# Reshaping a minibinder against a DUF3757 domain-containing protein

The starting design was a 93-residue minibinder that laid its third and fourth helices against a DUF3757 domain-containing protein from Gammaproteobacteria. All structures and effects on binding described here were computed, not measured.

Target: MNLKPAALLCCLLSPSAFGGETAKDFLGDFVIGAYQLIGKSPDSGSTYQGALQIYSENHQLKIKREIGGSVIFGEAAIEDAVHGEATVLRMRFQENSIAYESTCLVQSDLDNYARISCHLYQANKGSKTPGLEALFIDHSKI

Starting binder: NRESPLEIVERFRREVERGALRSAEDAQRFAERFVREIEERVPYDFVVRKMLRYILRKLSEYKEELGPEEVVEEFIELFVFIVPLLREYFARQ

This is the structural model for those sequences.
Amino acid sequence: MNLKPAALLCCLLSPSAFGGETAKDFLGDFVIGAYQLIGKSPDSGSTYQGALQIYSENHQLKIKREIGGSVIFGEAAIEDAVHGEATVLRMRFQENSIAYESTCLVQSDLDNYARISCHLYQANKGSKTPGLEALFIDHSKI
Amino acid sequence: NRESPLEIVERFRREVERGALRSAEDAQRFAERFVREIEERVPYDFVVRKMLRYILRKLSEYKEELGPEEVVEEFIELFVFIVPLLREYFARQ
Repeated sequence: MNLKPAALLCCLLSPSAFGGETAKDFLGDFVIGAYQLIGKSPDSGSTYQGALQIYSENHQLKIKREIGGSVIFGEAAIEDAVHGEATVLRMRFQENSIAYESTCLVQSDLDNYARISCHLYQANKGSKTPGLEALFIDHSKI
Repeated sequence: NRESPLEIVERFRREVERGALRSAEDAQRFAERFVREIEERVPYDFVVRKMLRYILRKLSEYKEELGPEEVVEEFIELFVFIVPLLREYFARQ
């Protein structure tokens, strides 16, 4: 029993609450796919390229990173930012026992489907110079 | 049938606004007709196909998980959310 009485009342008084959950559900589905990944490491600025898969498993978004023969799995979520004024894609993974997080701008415009730009950084302490990752949908894998 | 995809989206939006959907069966027929009419006009667009599949998948989930009145309410909210995305997309074609 996970229903909240306050959530039911809010639905009766605030129709925009439905739109928020619908938008997150839509964006979560819309970002699923296989991507070519081009990146620049935080701090060092070293460039790299590879592949990223975003997929759903048990109603949760997951990621698979393949760079230079290395495979790293992680998690993703559509999250609020800027006090709920923005919606972003967050991805989290570990590499060499270092926790990384990326914050990605997701396009609301269907014309720009699957062009995702991200800032990458160490999850707990940040980075002096955040990394960058660009994801481009891989039409050969759809 | 000689309508543009944008005109089709607007016609279906107006049907929803006029209260045409009153049952889960109404929602199902509406969704199937919408999908068919759009696919007939735009048969090879990957983005459109993904959107149409999403609409049908969500309606199926609602029918499995919710009562009949809730199915209609949730589908209307979904469709109203989707309409401006499709309008903008087709206006740029």

Binder M51, Y54, F81, I82 and L85 gathered around target F26, on a helix whose D25 and D29 formed salt bridges with binder K58 and R57. Binder V47, M51, L85 and Y89 met target L110, and R92 paired with its acidic neighbours D109 and D111. At the start of helix 3, binder F46 rested against target Y113 and I142.

Each variant was made from the best design so far, called the reference, and compared with it. All edits are in the binder.

## 1. E77I and E88R

Under E77I and E88R, both in helix 4, predicted affinity did not appreciably move. I77 gained a hydrophobic contact with target F18, and R88 replaced a like-charge approach to target D109 with a salt bridge. Both looked sensible, but together they brought no clear benefit, and the starting design remained the reference.

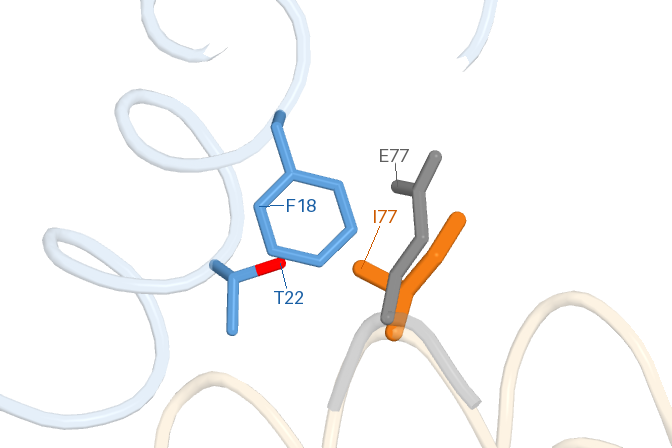
E77I near target F18 and T22, with the old side chain gray, the new one orange and target residues blue. Here and below, any dashes link polar atoms that lie close in one sampled model; a bond that most other predictions lack is treated as absent in the text.

## 2. E77L and E88A

The E77L, E88A mutant was expected to bind far less avidly than the reference. It could not be placed reliably on the target. E77 had made no lasting contact and E88 had sat near a like charge, so the old contacts do not explain the loss.

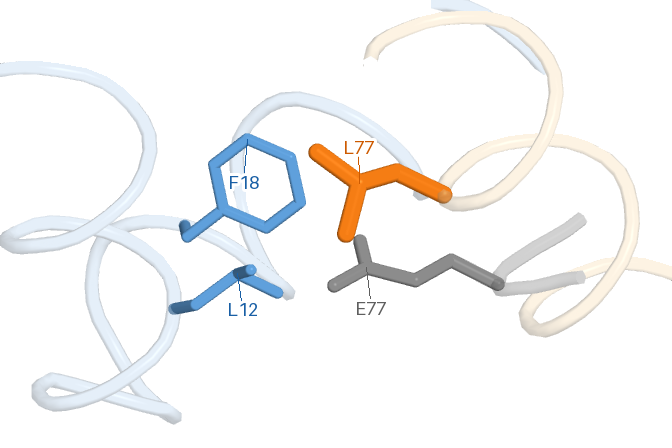
E77L with target L12 and F18.

## 3. V47E and R57W

With V47E and R57W in helix 3, modelled binding got much worse, and no dependable complex emerged. The pair put a carboxylate where valine had met target L110 and removed the charge that paired with target D29. Either could have been responsible.

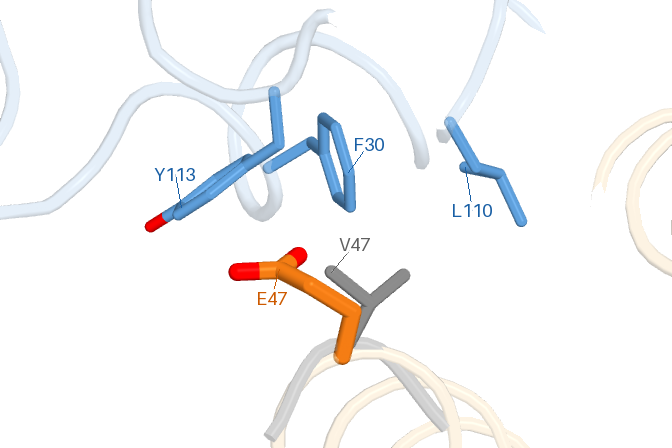
V47E near target F30, L110 and Y113, with the variant laid onto the earlier design's pose.

## 4. L85M, L86E and E88D

After L85M, L86E and E88D in helix 4, the binder was predicted to bind far more loosely. Its position became uncertain. L85 had spanned target F26 and L110, while L86 had grazed L110. A more flexible side chain and an extra acid may have suited this greasy, acid-flanked patch poorly.

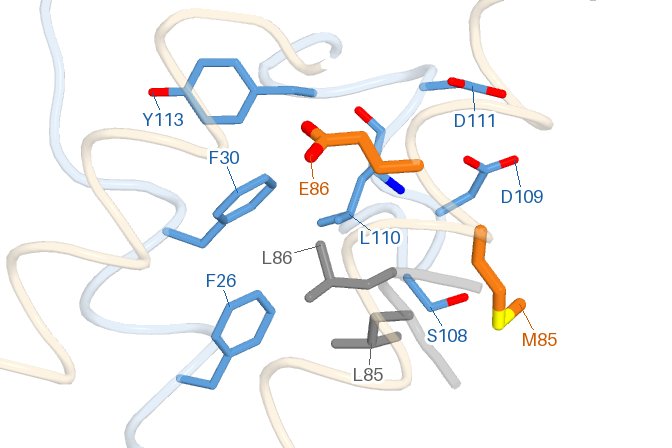
L85M and L86E laid onto the earlier design's pose, with target F26, F30 and nearby residues including L110.

## 5. Y44N, F46E and E77G

Under Y44N, F46E and E77G, computed affinity moved downward. Glutamate at 46 lost the phenylalanine's contacts with target Y113 and I142, and binder K50 also let go of Y113. Loop position 44 had no stable contact either way, and G77 only brushed target F18. Losing the ring was the most visible change, though it was not tested alone.

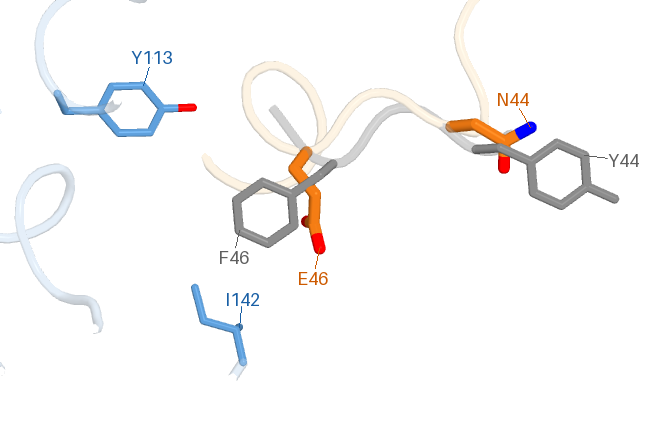
F46E and Y44N with target Y113 and I142.

## 6. F81M, I82Y and Y89Q

The F81M, I82Y, Y89Q mutant was predicted to bind much less avidly, and had no trustworthy placement. F81 had covered target T22, A23 and F26, I82 had touched F26, and Y89 had reached L110 and D111. Reshaping so much of helix 4's binding face probably spoiled the fit.

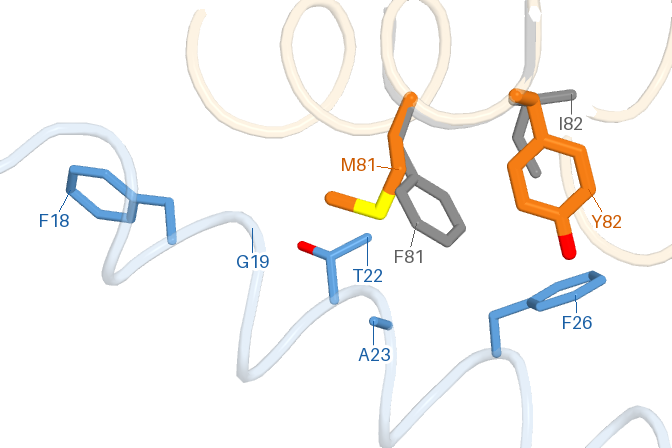
F81M and I82Y laid onto the earlier design's pose, near target F18, T22, A23 and F26.

## 7. M51R and I55L

For M51R and I55L in helix 3, modelled binding got worse. R51 kept the contact with target F26 and formed a salt bridge with D109, but gave up L110. The binder moved, its V47 and L85 also leaving L110 and its K50 leaving Y113. Position 55 stayed out of the interface. The new ion pair apparently did not repay the lost hydrophobic contact.

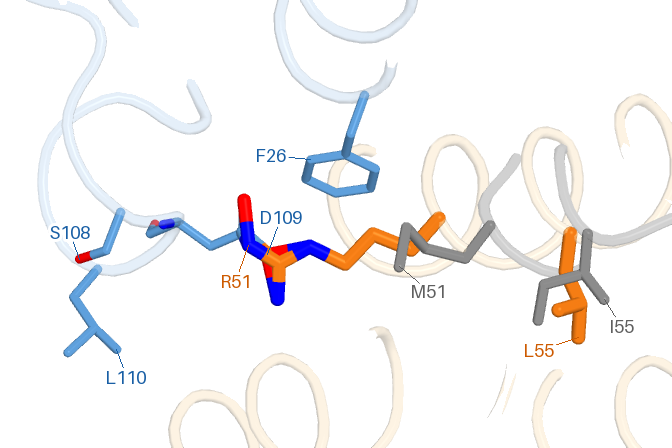
M51R and I55L with target F26, S108, D109 and L110.

## 8. K50M and R92Y

After K50M and R92Y, predicted binding was far looser, with no reliable docking arrangement. In helix 3, K50 had lain against target F30 and Y113 and hydrogen-bonded to the I32 backbone. In helix 4, R92 had paired with target D109 and D111. Both edits removed positive charge facing an acidic surface, which may explain the loss.

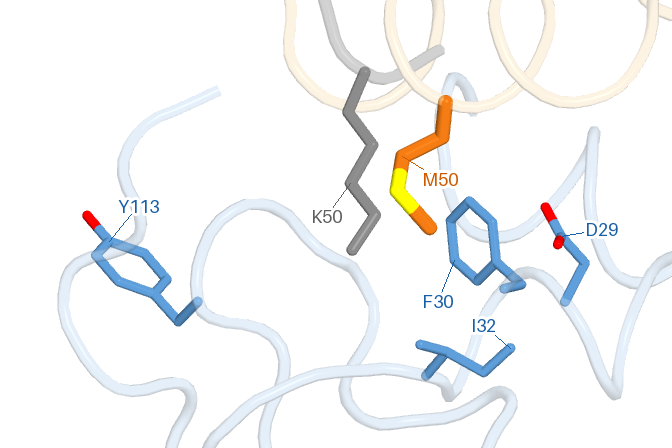
K50M with target D29, F30, I32 and Y113.

## 9. E77D and F81Y

Under E77D and F81Y, computed affinity stayed about level. Tyrosine kept the phenylalanine's contacts with target T22, A23 and F26, suggesting room for a hydroxyl on this ring. D77 only skimmed target F18. The starting design was still the reference.

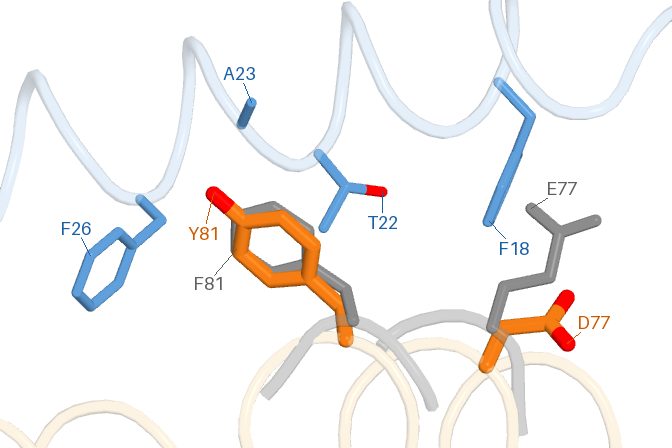
F81Y and E77D with target F18, T22, A23 and F26.

## 10. Y44N and F46Y

The Y44N, F46Y mutant was expected to bind more avidly than the reference. Y46 hydrogen-bonded to the target's I32 backbone and lay against I137, H139 and I142, trading away Y113. N44 made no lasting contact. A ring that could also donate a hydrogen bond seems the likelier source of the gain, though the edits were not separated. Both were carried forward.

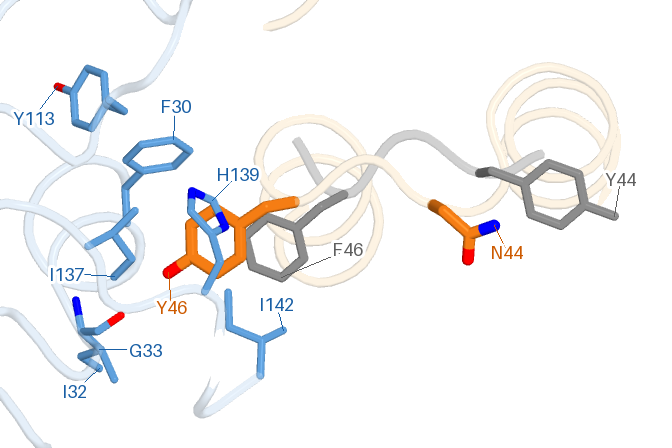
F46Y and Y44N among target residues including I32, Y113, I137, H139 and I142.

## 11. K58L and E74Q

With K58L and E74Q, modelled binding got much worse. No convincing complex formed. Leucine could not maintain K58's salt bridge from helix 3 to target D25, whereas E74, in helix 4, had only grazed target M1. The lost ion pair is the more plausible cause.

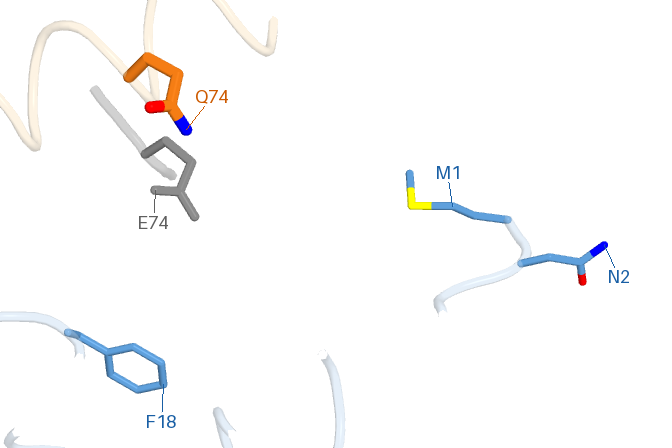
E74Q with target M1, N2 and F18.

## 12. D45N and R57K

After D45N and R57K, the binder was predicted to bind tighter. K57 preserved the salt bridge to target D29, loop position 45 still had no stable contact, and the binder settled somewhat differently. The contacts do not explain the gain, although removing an acid might help near an acidic target surface. This variant became the reference.

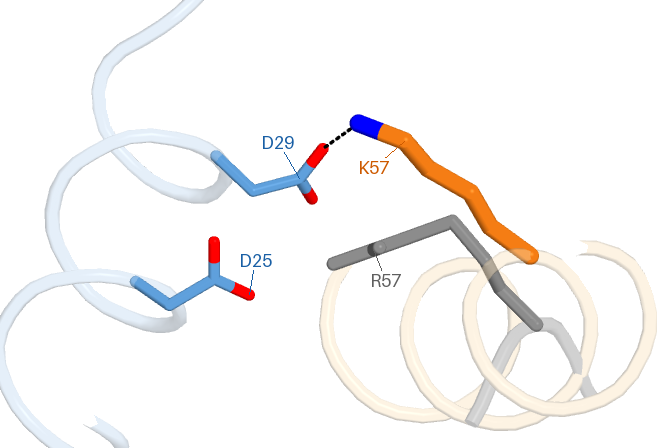
R57K with target D25 and D29.

## 13. N45R, P84G and Y89F

Under N45R, P84G and Y89F, computed affinity moved upward. R45 reached from the loop to hydrogen-bond with the backbone of target D109, and as the binder repositioned, its V47 also met D109. In helix 4, F89 lost the tyrosine's by now faint contacts with target L110 and D111. G84 made no stable contact, though replacing proline may have changed the helix's shape. All three edits went into the new reference.

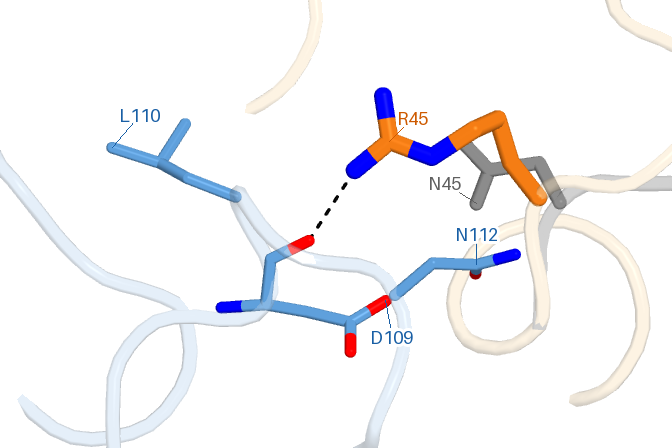
N45R with target D109, L110 and N112, the old binder laid onto the new pose.

## 14. Y46E and E88Q

The Y46E, E88Q mutant was expected to bind far less avidly. In the reference, Y46 lay against target A114, I137 and I142, with a backbone hydrogen bond to N112. E46 touched only target H139, the binder moved, and R45 lost its bond to D109. Position 88 was out of contact before and after. As in variant 5, an acid seemed a poor substitute for the ring at 46.

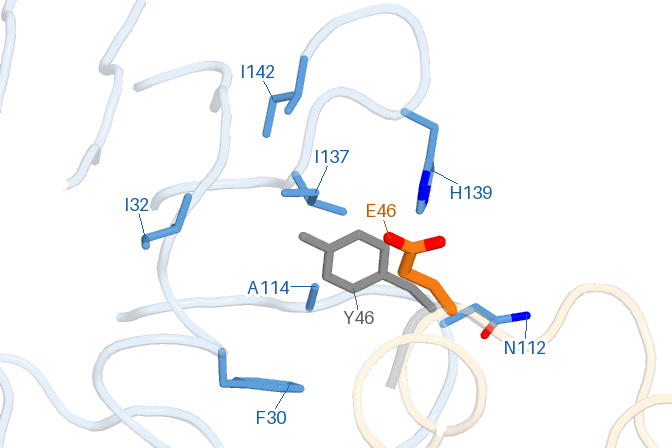
Y46E among target residues including N112, A114, I137, H139 and I142.

## 15. R45N and V47T

For R45N and V47T, modelled binding got worse. N45 merely brushed target N112 in place of bonding to the D109 backbone, and the more polar T47 kept target F30 but lost D109. As the binder shifted, Y46 picked up target H139 and F89 met L110, without making up the loss. This supports a role for R45 but does not separate it from V47.

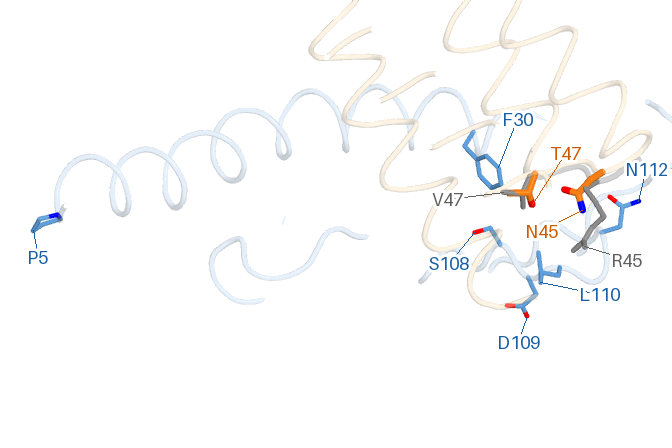
V47T and R45N among target residues including F30, D109, L110 and N112.

## 16. N44R and E88R

After N44R and E88R, predicted binding was looser. In the reference, N44 had acquired a backbone hydrogen bond to target N112. Neither new arginine found a lasting partner, and the shifted binder lost that bond, Y46's bond to N112, and the contacts of R45 and V47 with D109. A salt bridge from R92 to target D111 did not compensate. The loop's shape may have mattered more than added positive charge.

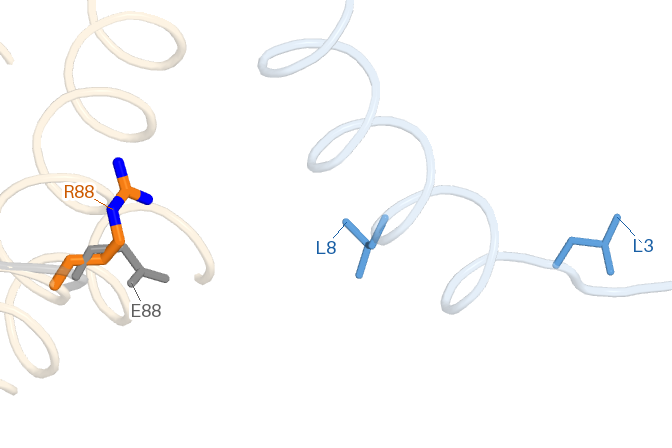
E88R with target L3 and L8.

## 17. F81Q and E88D

Under F81Q and E88D, computed affinity fell steeply. Q81 touched target G19 and hydrogen-bonded to T22, but lost A23 and F26 in a shifted complex. D88 made no stable contact. Since tyrosine had been tolerated at 81, losing the aromatic surface is a reasonable explanation, though E88D could have contributed.

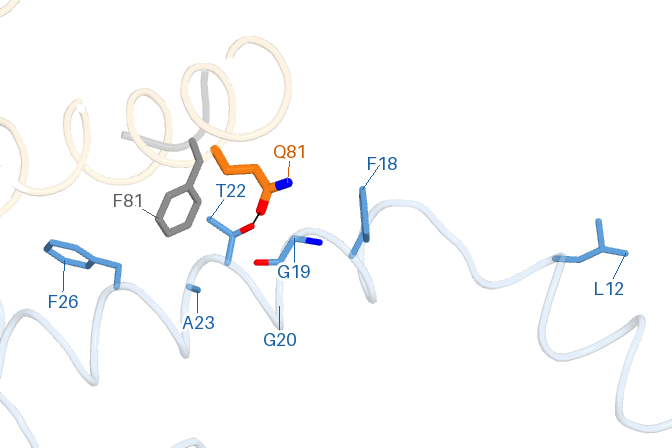
F81Q among target residues including G19, T22, A23 and F26.

## What this target wants

The best design was variant 13, predicted to bind far better than the start, with a confidently modelled interface. It carried Y44N, D45R, F46Y, R57K, P84G and Y89F.

Final binder: NRESPLEIVERFRREVERGALRSAEDAQRFAERFVREIEERVPNRYVVRKMLRYILKKLSEYKEELGPEEVVEEFIELFVFIVGLLREFFARQ

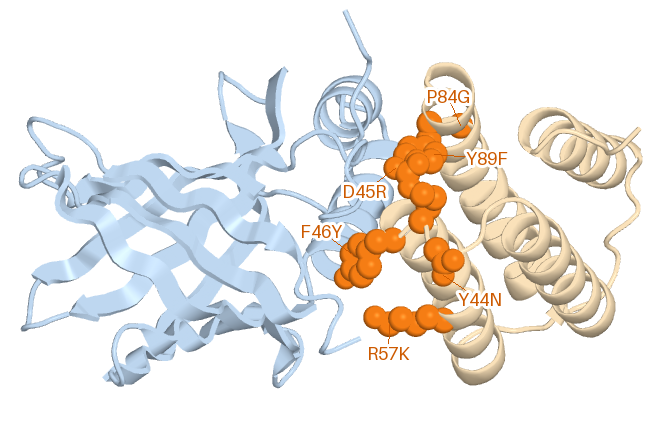
The final complex, with the target pale blue, the binder pale orange and side chains that differ from the start as orange spheres.

Every variant combined edits, so preferences at single positions are inferences. The predictions favor a hydrophobic cluster around target F26, made by binder M51, Y54, F81, I82 and L85, with an aromatic ring at 81 and Y54 also hydrogen-bonding to target D25. Along that same target helix, they favor positive side chains: K57 for D29, K58 for D25, and K50 lying against F30 while bonding to the D29 and I32 backbones.

At the start of helix 3, they favor tyrosine at 46 against target A114, I137 and I142, valine at 47 against F30 and D109, and N44 and R45 hydrogen-bonding to the loop that carries target N112 and D109.

The predictions argue against acids at 46 or 47, removing the positive charge at 50, 57 or 58, and trading hydrophobic contact at 51 or 81 for a polar bond. No variant edited at 77 or 88 improved predicted binding, even when it gained an attractive contact.